Biochemist: The target is an Smr domain-containing protein: MQIIDLHGVSHRDVYGMIEKPCVDGDIPFVVITGKSNTMKKIVSQIVATFGLHTKEKLGNTGRLIVCEDQPTV

The starting nanobody, numbered sequentially, is: QVQLQESGGGLVQAGGSLRLSCAASRSFLRLLVVNWYRQPPGMQRELVATIQPRGSTTYADSVKGRFTISRDRARNTVYLQMNSLKPEDTGVYYCNAGAWNIDAGEVKSYWGQGTQVTVSS

Computed backbone of the complex, before any changes:
Amino acid sequence: MQIIDLHGVSHRDVYGMIEKPCVDGDIPFVVITGKSNTMKKIVSQIVATFGLHTKEKLGNTGRLIVCEDQPTV
Amino acid sequence: QVQLQESGGGLVQAGGSLRLSCAASRSFLRLLVVNWYRQPPGMQRELVATIQPRGSTTYADSVKGRFTISRDRARNTVYLQMNSLKPEDTGVYYCNAGAWNIDAGEVKSYWGQGTQVTVSS
């Protein structure tokens, strides 16, 4: 599972770092955001433009898992 | 202020080819979904082709097999390759895009100014 570390990354540079994984990378992948709610929102908004979603595990709030929608019945 | 720039239009004989380009005029715009529309003389604008952010494409029936939409991510540019052109392909071609605005942190929709394509018989 690919890991993308956004620690120390300017918000304006985030798109360029996650575009390729969203297009060509293995899904799911992990983005290390730290506890910044702003960084989490930016990541979530960008991945949504590619039809992807983010998940955050309880007790591990420093990162987002980028995944495809689960099929619904 | 124009945010998308079309180019590559012109006059061509039937059976000929043209390649249209759609590029963002500003570095803060990252193209996502891109549509090509055309407006024939005296008619309503119609959708011609779409390329999705992850690369899937769809086409109007009237252009399938003749037109190809593609994307160069490094250049932030989308192309419409038009082969086997017919006089009925004549019109103004517009790009319309959803784009990520890096400065605003959101998706917005943009239109280009249009480029004329004229196919003579």
């Amino acid at each position: 599972m690919q890991i993308i570390d956004l620690h120390g990354v300017s918000h304006r540079d985030v798109y360029g770092m996650i575009e390729k994984p969203c297009v060509d990378g293995d899904i799911p992948f992990v983005v290390i955001t730290g506890k910044s709610n702003t960084m989490k929102k930016i990541v979530s908004q960008i991945v949504a433009t590619f039809g992807l979603h983010t998940k955050e595990k309880l007790g591990n709030t420093g990162r987002l898992i980028v995944c495809e929608d689960q099929p619904t019945v | 202020q124009v945010q998308l720039q079309e180019s590559g239009g012109g006059l061509v004989q039937a059976g000929g080819s043209l390649r249209l380009s759609c590029a963002a005029s500003r570095s803060f715009l990252r193209l996502l979904v891109v549509n090509w529309y055309r407006q024939p003389p005296g008619m309503q604008r119609e959708l011609v082709a779409t390329i999705q952010p992850r690369g899937s494409t769809t086409y109007a029936d009237s252009v399938k097999g003749r037109f190809t939409i593609s994307r160069d991510r490094a250049r932030n540019t989308v192309y419409l390759q038009m082969n086997s052109l017919k006089p009925e392909d004549t019109g103004v071609y517009y790009c319309n895009a959803g784009a990520w605005n890096i400065d605003a942190g959101e998706v917005k929709s943009y239109w280009g100014q249009g480029t004329q394509v004229t196919v003579s018989s």

Structural biologist: All structures and binding outcomes here are computed, not measured.

Biochemist: Say we engineer Pro53→Leu into the binder. Gain, loss, or no real change?

Structural biologist: A predicted loss. Pro53, in CDR2, rests against the target's helical Thr49 and Phe50. Leucine is also hydrophobic, but larger and more flexible, and the variant finds no reliable pose.

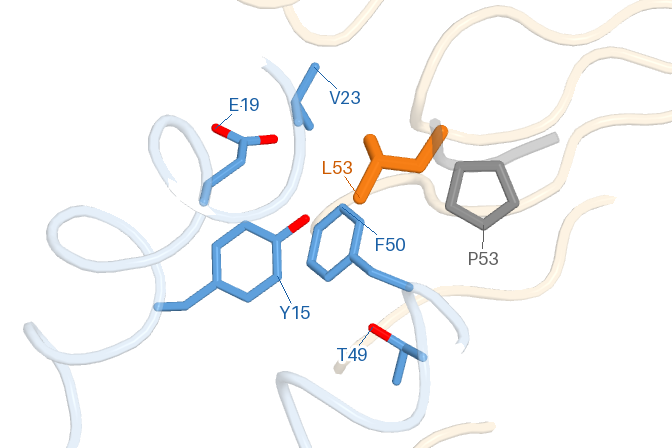
Pro53→Leu overlaid on the parent's pose near Thr49 and Phe50, with the old side chain gray, the new one orange and target residues blue. Throughout, dashed lines are the polar contacts of just the one model drawn; some don't hold up in repeat predictions, and the text doesn't count them.

Biochemist: Does Arg54→Tyr/Asp103→Met do anything to binding?

Structural biologist: Yes, it is predicted to weaken it. CDR2's Arg54 hydrogen-bonds to the target's Cys22 backbone, lies against Phe50 and forms a salt bridge with Glu68. CDR3's Asp103 only grazes the target's Arg12. Both charges disappear and the pose becomes uncertain, though either mutation could be responsible.

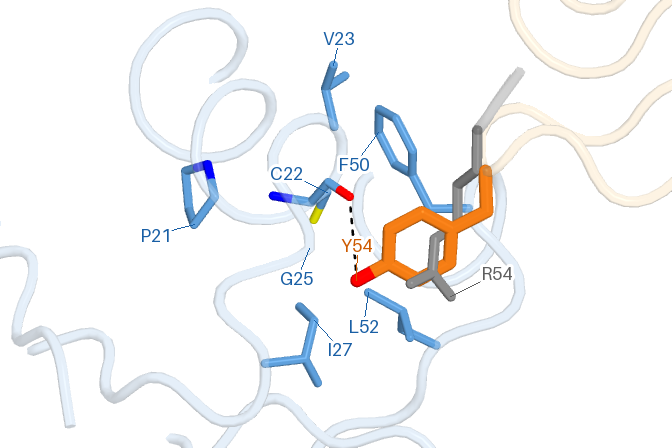
Arg54→Tyr near the target's Cys22, Phe50 and Leu52.

Biochemist: What's the likely effect of Pro53→Asp?

Structural biologist: Likely a loss, with no dependable pose. A carboxylate probably suits the target's Thr49 and Phe50 poorly, lacking a positive partner there.

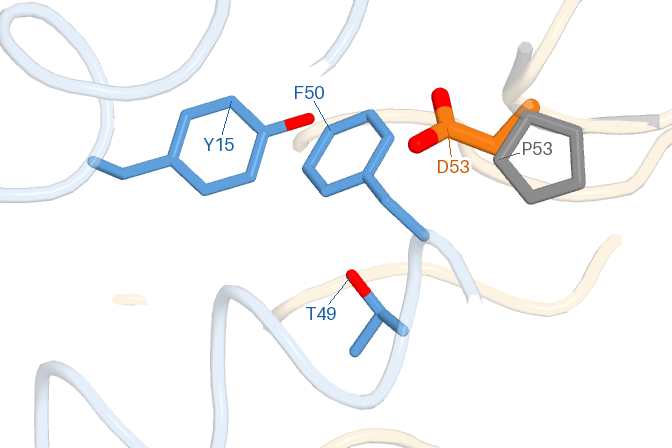
Pro53→Asp overlaid on the parent's pose by the target's Thr49 and Phe50.

Biochemist: Suppose we introduce Arg54→Trp. Gain, loss, or no real change?

Structural biologist: A computed loss, and the placement is unclear. Tryptophan could cover the target's Phe50 but cannot form a salt bridge with Glu68, which suggests that arginine supplies more than bulk.

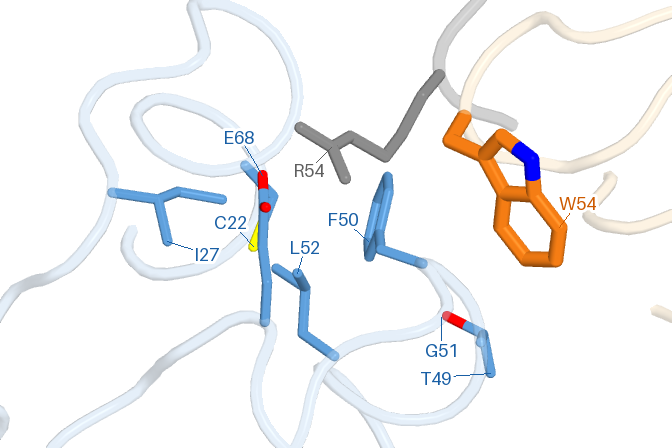
Arg54→Trp near the target's Cys22, Phe50 and Glu68.

Biochemist: Does Leu31→Ile/Pro53→Gln affect binding at all?

Structural biologist: Not really, it is predicted to be neutral, although the pose is doubtful. CDR1's Leu31 has no consistent target contact, while glutamine replaces the proline beside the target's Thr49 and Phe50. The contacts don't explain this tolerance. We keep the parent.

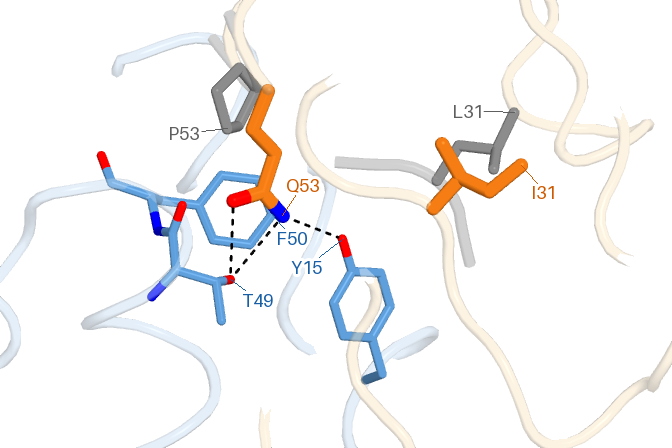
Leu31→Ile/Pro53→Gln with the target's Tyr15, Thr49 and Phe50.

Biochemist: What should we expect from Leu32→Phe/Arg54→Gly?

Structural biologist: Likely a loss, without a settled pose. Phenylalanine adds bulk where CDR1's Leu32 meets the target's Thr49, and glycine removes the side chain that reaches Cys22, Phe50 and Glu68. Their effects can't be separated.

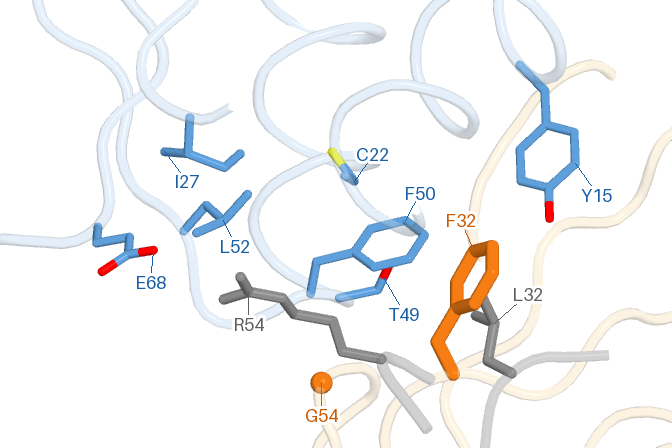
Leu32→Phe/Arg54→Gly near the target's Cys22, Thr49, Phe50 and Glu68.

Biochemist: Say we make Leu32→Met/Pro53→Met. Gain, loss, or no real change?

Structural biologist: A modelled loss. Both original residues touch the target's Thr49, and Pro53 also meets Phe50. Flexible methionines may fit that surface less snugly, but there is no trustworthy pose to confirm it.

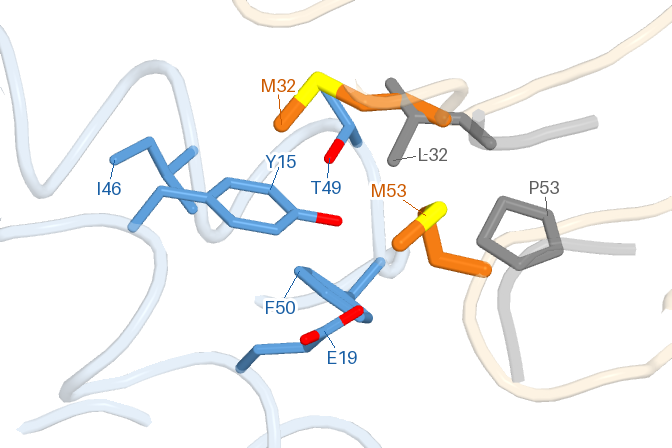
Leu32→Met/Pro53→Met near the target's Thr49 and Phe50.

Biochemist: Does Leu32→Val/Gly105→Thr change binding?

Structural biologist: Yes, it is predicted to strengthen it greatly. The smaller Val32 keeps the contact with the target's Thr49. In CDR3, Gly105 only brushes the target's Gln45, whereas Thr105, with its methyl group, sits against Ile42. The binder's Val107 also gains contact with Thr49, while its Arg30 loses a salt bridge to the target's Glu19. Better packing plausibly outweighs that loss, though neither mutation can take sole credit. This becomes the parent.

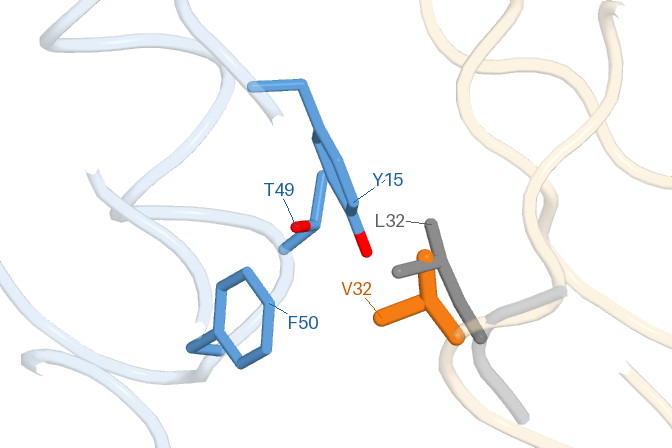
Leu32→Val with the target's Tyr15, Thr49 and Phe50.

Biochemist: What's the likely effect of Ile102→Asp?

Structural biologist: Likely a large loss. CDR3's Ile102 lies against the target's Arg12. Aspartate might seem a natural partner for arginine, yet this variant has no convincing pose, so opposite charges alone are apparently not enough.

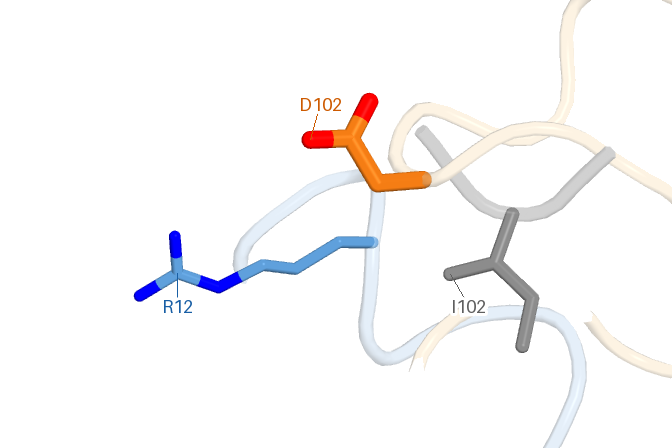
Ile102→Asp beside the target's Arg12.

Biochemist: Suppose we put in Pro53→Val/Arg54→Ser. Gain, loss, or no real change?

Structural biologist: A large predicted loss, with the pose unresolved. Valine replaces the rigid ring against the target's Thr49 and Phe50. Serine is probably too short to cover arginine's contacts with Cys22, Phe50, Glu68 and, in this parent, Leu52.

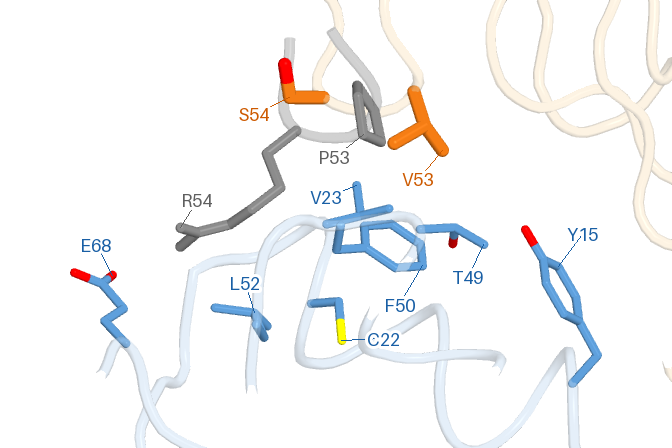
Pro53→Val/Arg54→Ser near the target's Cys22, Thr49, Phe50 and Glu68.

Biochemist: Does Arg30→Pro do anything to binding?

Structural biologist: Yes, it weakens it sharply in the prediction. Both side chains touch the target's Tyr15, and the parent already lacks the Glu19 salt bridge, so the contacts don't account for it. Proline may strain CDR1, or the positive charge may still matter.

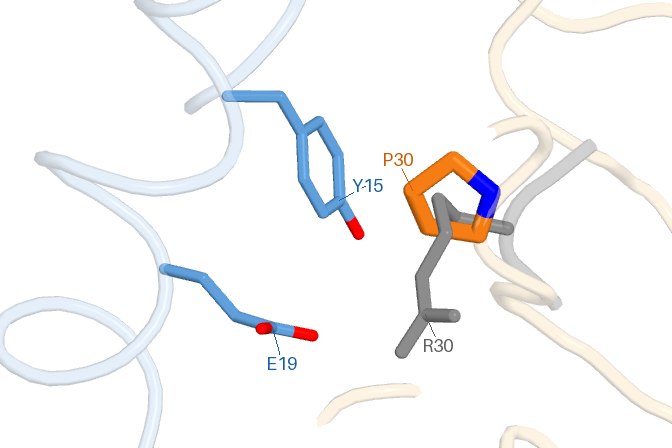
Arg30→Pro near the target's Tyr15 and Glu19.

Biochemist: What would Leu31→Val/Asp103→Ser likely do?

Structural biologist: Likely no real change, although the pose shifts. Leu31 skims the target's Tyr15, whereas Val31 meets Val23 and Phe50. Ser103 gives up the salt bridge that Asp103 makes with the target's Arg12 in this parent.

The binder's Val33 gains a backbone hydrogen bond with Thr49, and its Arg54 leaves Phe50 for Ile27 and the Gly25 backbone. Its Arg30 loses Tyr15, and its Pro53 loses Thr49. The exchanges seem to cancel, and the parent stays.

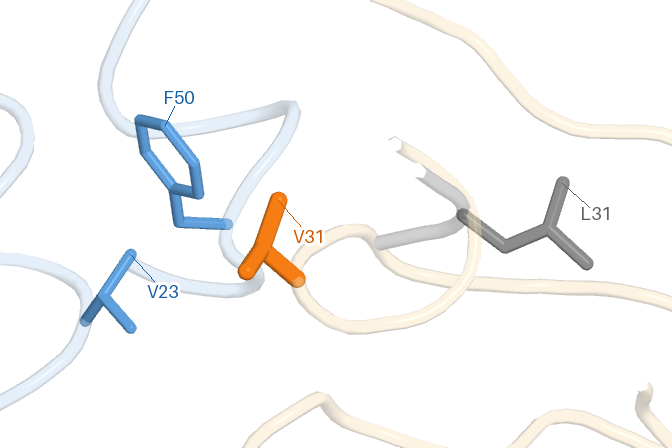
Leu31→Val by the target's Val23 and Phe50, with the parent overlaid on the new pose.

Biochemist: Say we engineer in Arg30→Glu/Arg54→Ser. Gain, loss, or no real change?

Structural biologist: A large computed loss, with no clear placement. Position 30, against the target's Tyr15, turns negative near Glu19, while position 54 loses the charge that pairs with the target's Glu68. Both plausibly suit this acidic neighborhood poorly.

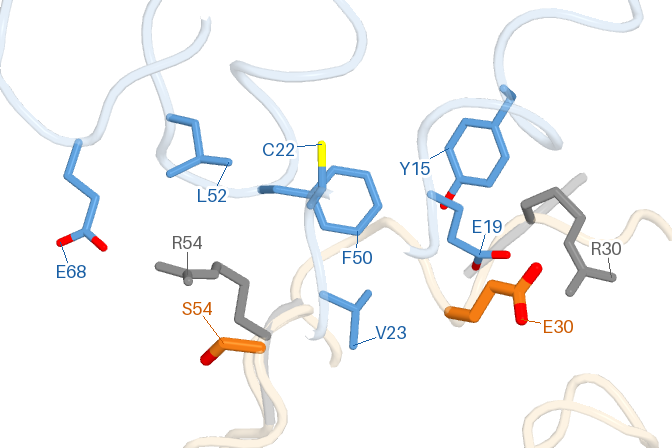
Arg30→Glu/Arg54→Ser overlaid on the parent's pose near the target's Tyr15, Glu19, Cys22 and Glu68.

Biochemist: Does Val32→Leu/Arg54→Gln affect binding?

Structural biologist: Yes, it is predicted to weaken it greatly, leaving the pose in doubt. Leucine restores the larger side chain by the target's Thr49. Glutamine can donate hydrogen bonds but lacks arginine's reach and its charge for Glu68. Either mutation could contribute.

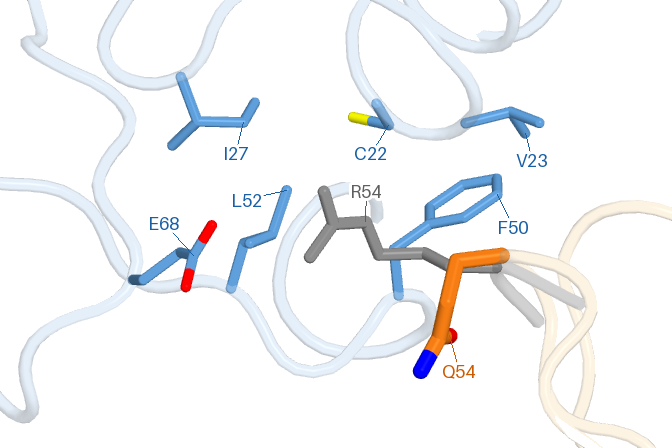
Arg54→Gln overlaid on the parent's pose near the target's Cys22, Phe50 and Glu68.

Biochemist: What's the likely effect of Val107→Ile?

Structural biologist: Likely a gain. This CDR3 position touches the target's Thr49 before and after. Isoleucine keeps valine's branched shape and adds a carbon, presumably filling the space better. It is carried forward.

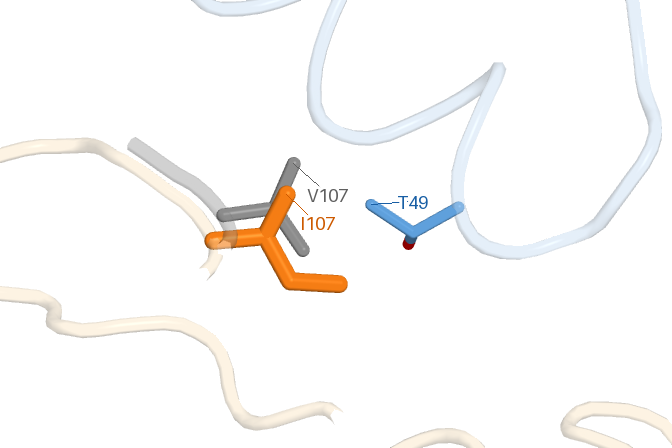
Val107→Ile beside the target's Thr49.

Biochemist: Suppose we make Ile102→Asp in this parent. Gain, loss, or no real change?

Structural biologist: A large predicted loss, again without a reliable pose. Ile102 now only grazes the target's Arg12 and Tyr15, so lost contact hardly explains the size of the drop. The loop's shape may be involved.

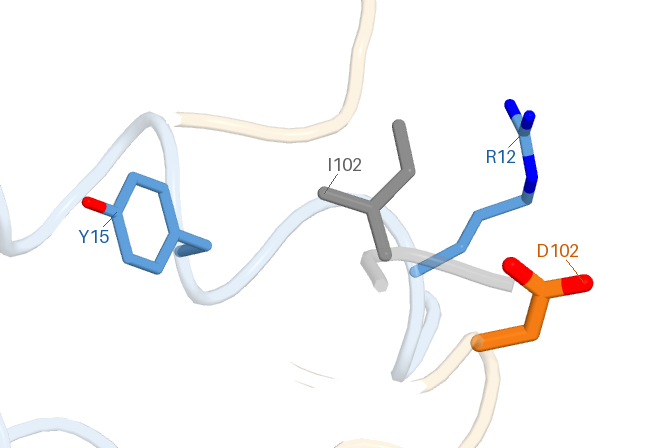
Ile102→Asp overlaid on the parent's pose by the target's Arg12 and Tyr15.

Biochemist: Does Val34→Leu/Asp103→Glu do anything to binding?

Structural biologist: Yes, it weakens modelled binding. Position 34, in CDR1, has no lasting target contact either way, and Glu103 keeps the salt bridge to the target's Arg12, but the pose moves. The binder's Leu31 gains the target's Val23, while its Val33 and Arg54 hydrogen-bond to the backbones of Thr49 and Gly25, respectively. Its Arg30 leaves Tyr15, and both Val32 and Pro53 leave Thr49, apparently an unfavorable trade.

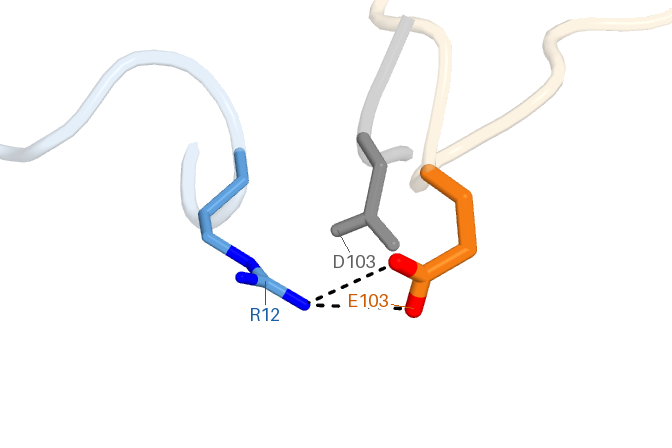
Asp103→Glu beside the target's Arg12.

Biochemist: What's the likely effect of Ile102→Asp/Ala104→Thr?

Structural biologist: Likely a gain. Where Ile102 skims the target's Arg12 and Tyr15, Asp102 settles against Arg12, though the salt bridge there still comes from Asp103. The binder's framework Arg73 also gains a salt bridge with the target's Glu19. Neither alanine nor threonine at 104 consistently touches the target. Since Asp102 alone fares badly in the same parent, Thr104 makes the difference, perhaps by shaping CDR3. Threonine's effect without Asp102 is unknown. Both are kept.

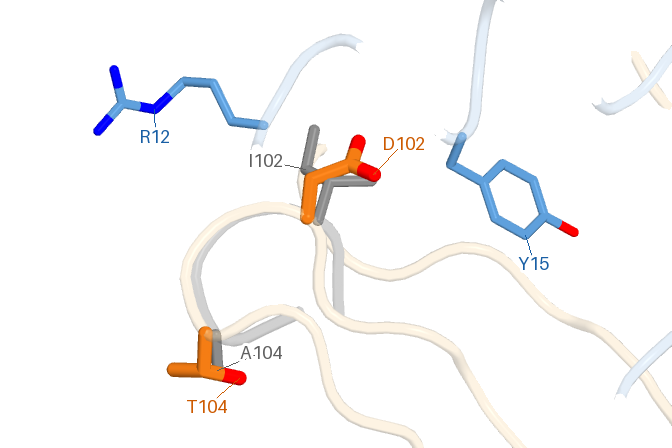
Ile102→Asp/Ala104→Thr with the target's Arg12 and Tyr15.

Biochemist: Which design comes out best overall?

Structural biologist: That one, carrying Leu32→Val/Ile102→Asp/Ala104→Thr/Gly105→Thr/Val107→Ile. Its predicted binding is far better than the starting design's, with moderate confidence in the interface.

Its sequence is: QVQLQESGGGLVQAGGSLRLSCAASRSFLRLVVVNWYRQPPGMQRELVATIQPRGSTTYADSVKGRFTISRDRARNTVYLQMNSLKPEDTGVYYCNAGAWNDDTTEIKSYWGQGTQVTVSS

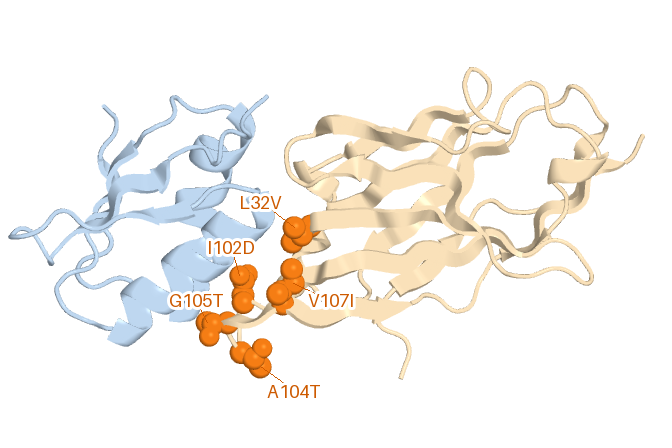
The final complex, with the target pale blue, the binder pale orange and side chains that differ from the start as orange spheres.

Biochemist: So what does this target want from a binder?

Structural biologist: The predictions favor close packing on its helices, supported by charge pairs. Compact side chains suit the target's Thr49 and Phe50: the binder's Val32 and Ile107 meet the threonine, and Pro53 meets both. The binder's Thr105 covers the target's His11 and Ile42. Its large aromatic Trp100 spans Tyr15, Ile42, Gln45 and Ile46, although no round varies it.

They also favor long, positive side chains at binder positions 54, for the target's Cys22 backbone, Phe50 and Glu68; 30, against Tyr15; and 73, for Glu19 and Val23. The target's Arg12 accommodates the binder's Asp103 and Asp102, the latter only alongside Thr104.

They disfavor every tested variant that replaces Arg54, as well as proline at 30, leucine or aspartate at 53, and aspartate at 102 on its own. Larger residues at 32 also appear in poorer variants, though always with another mutation.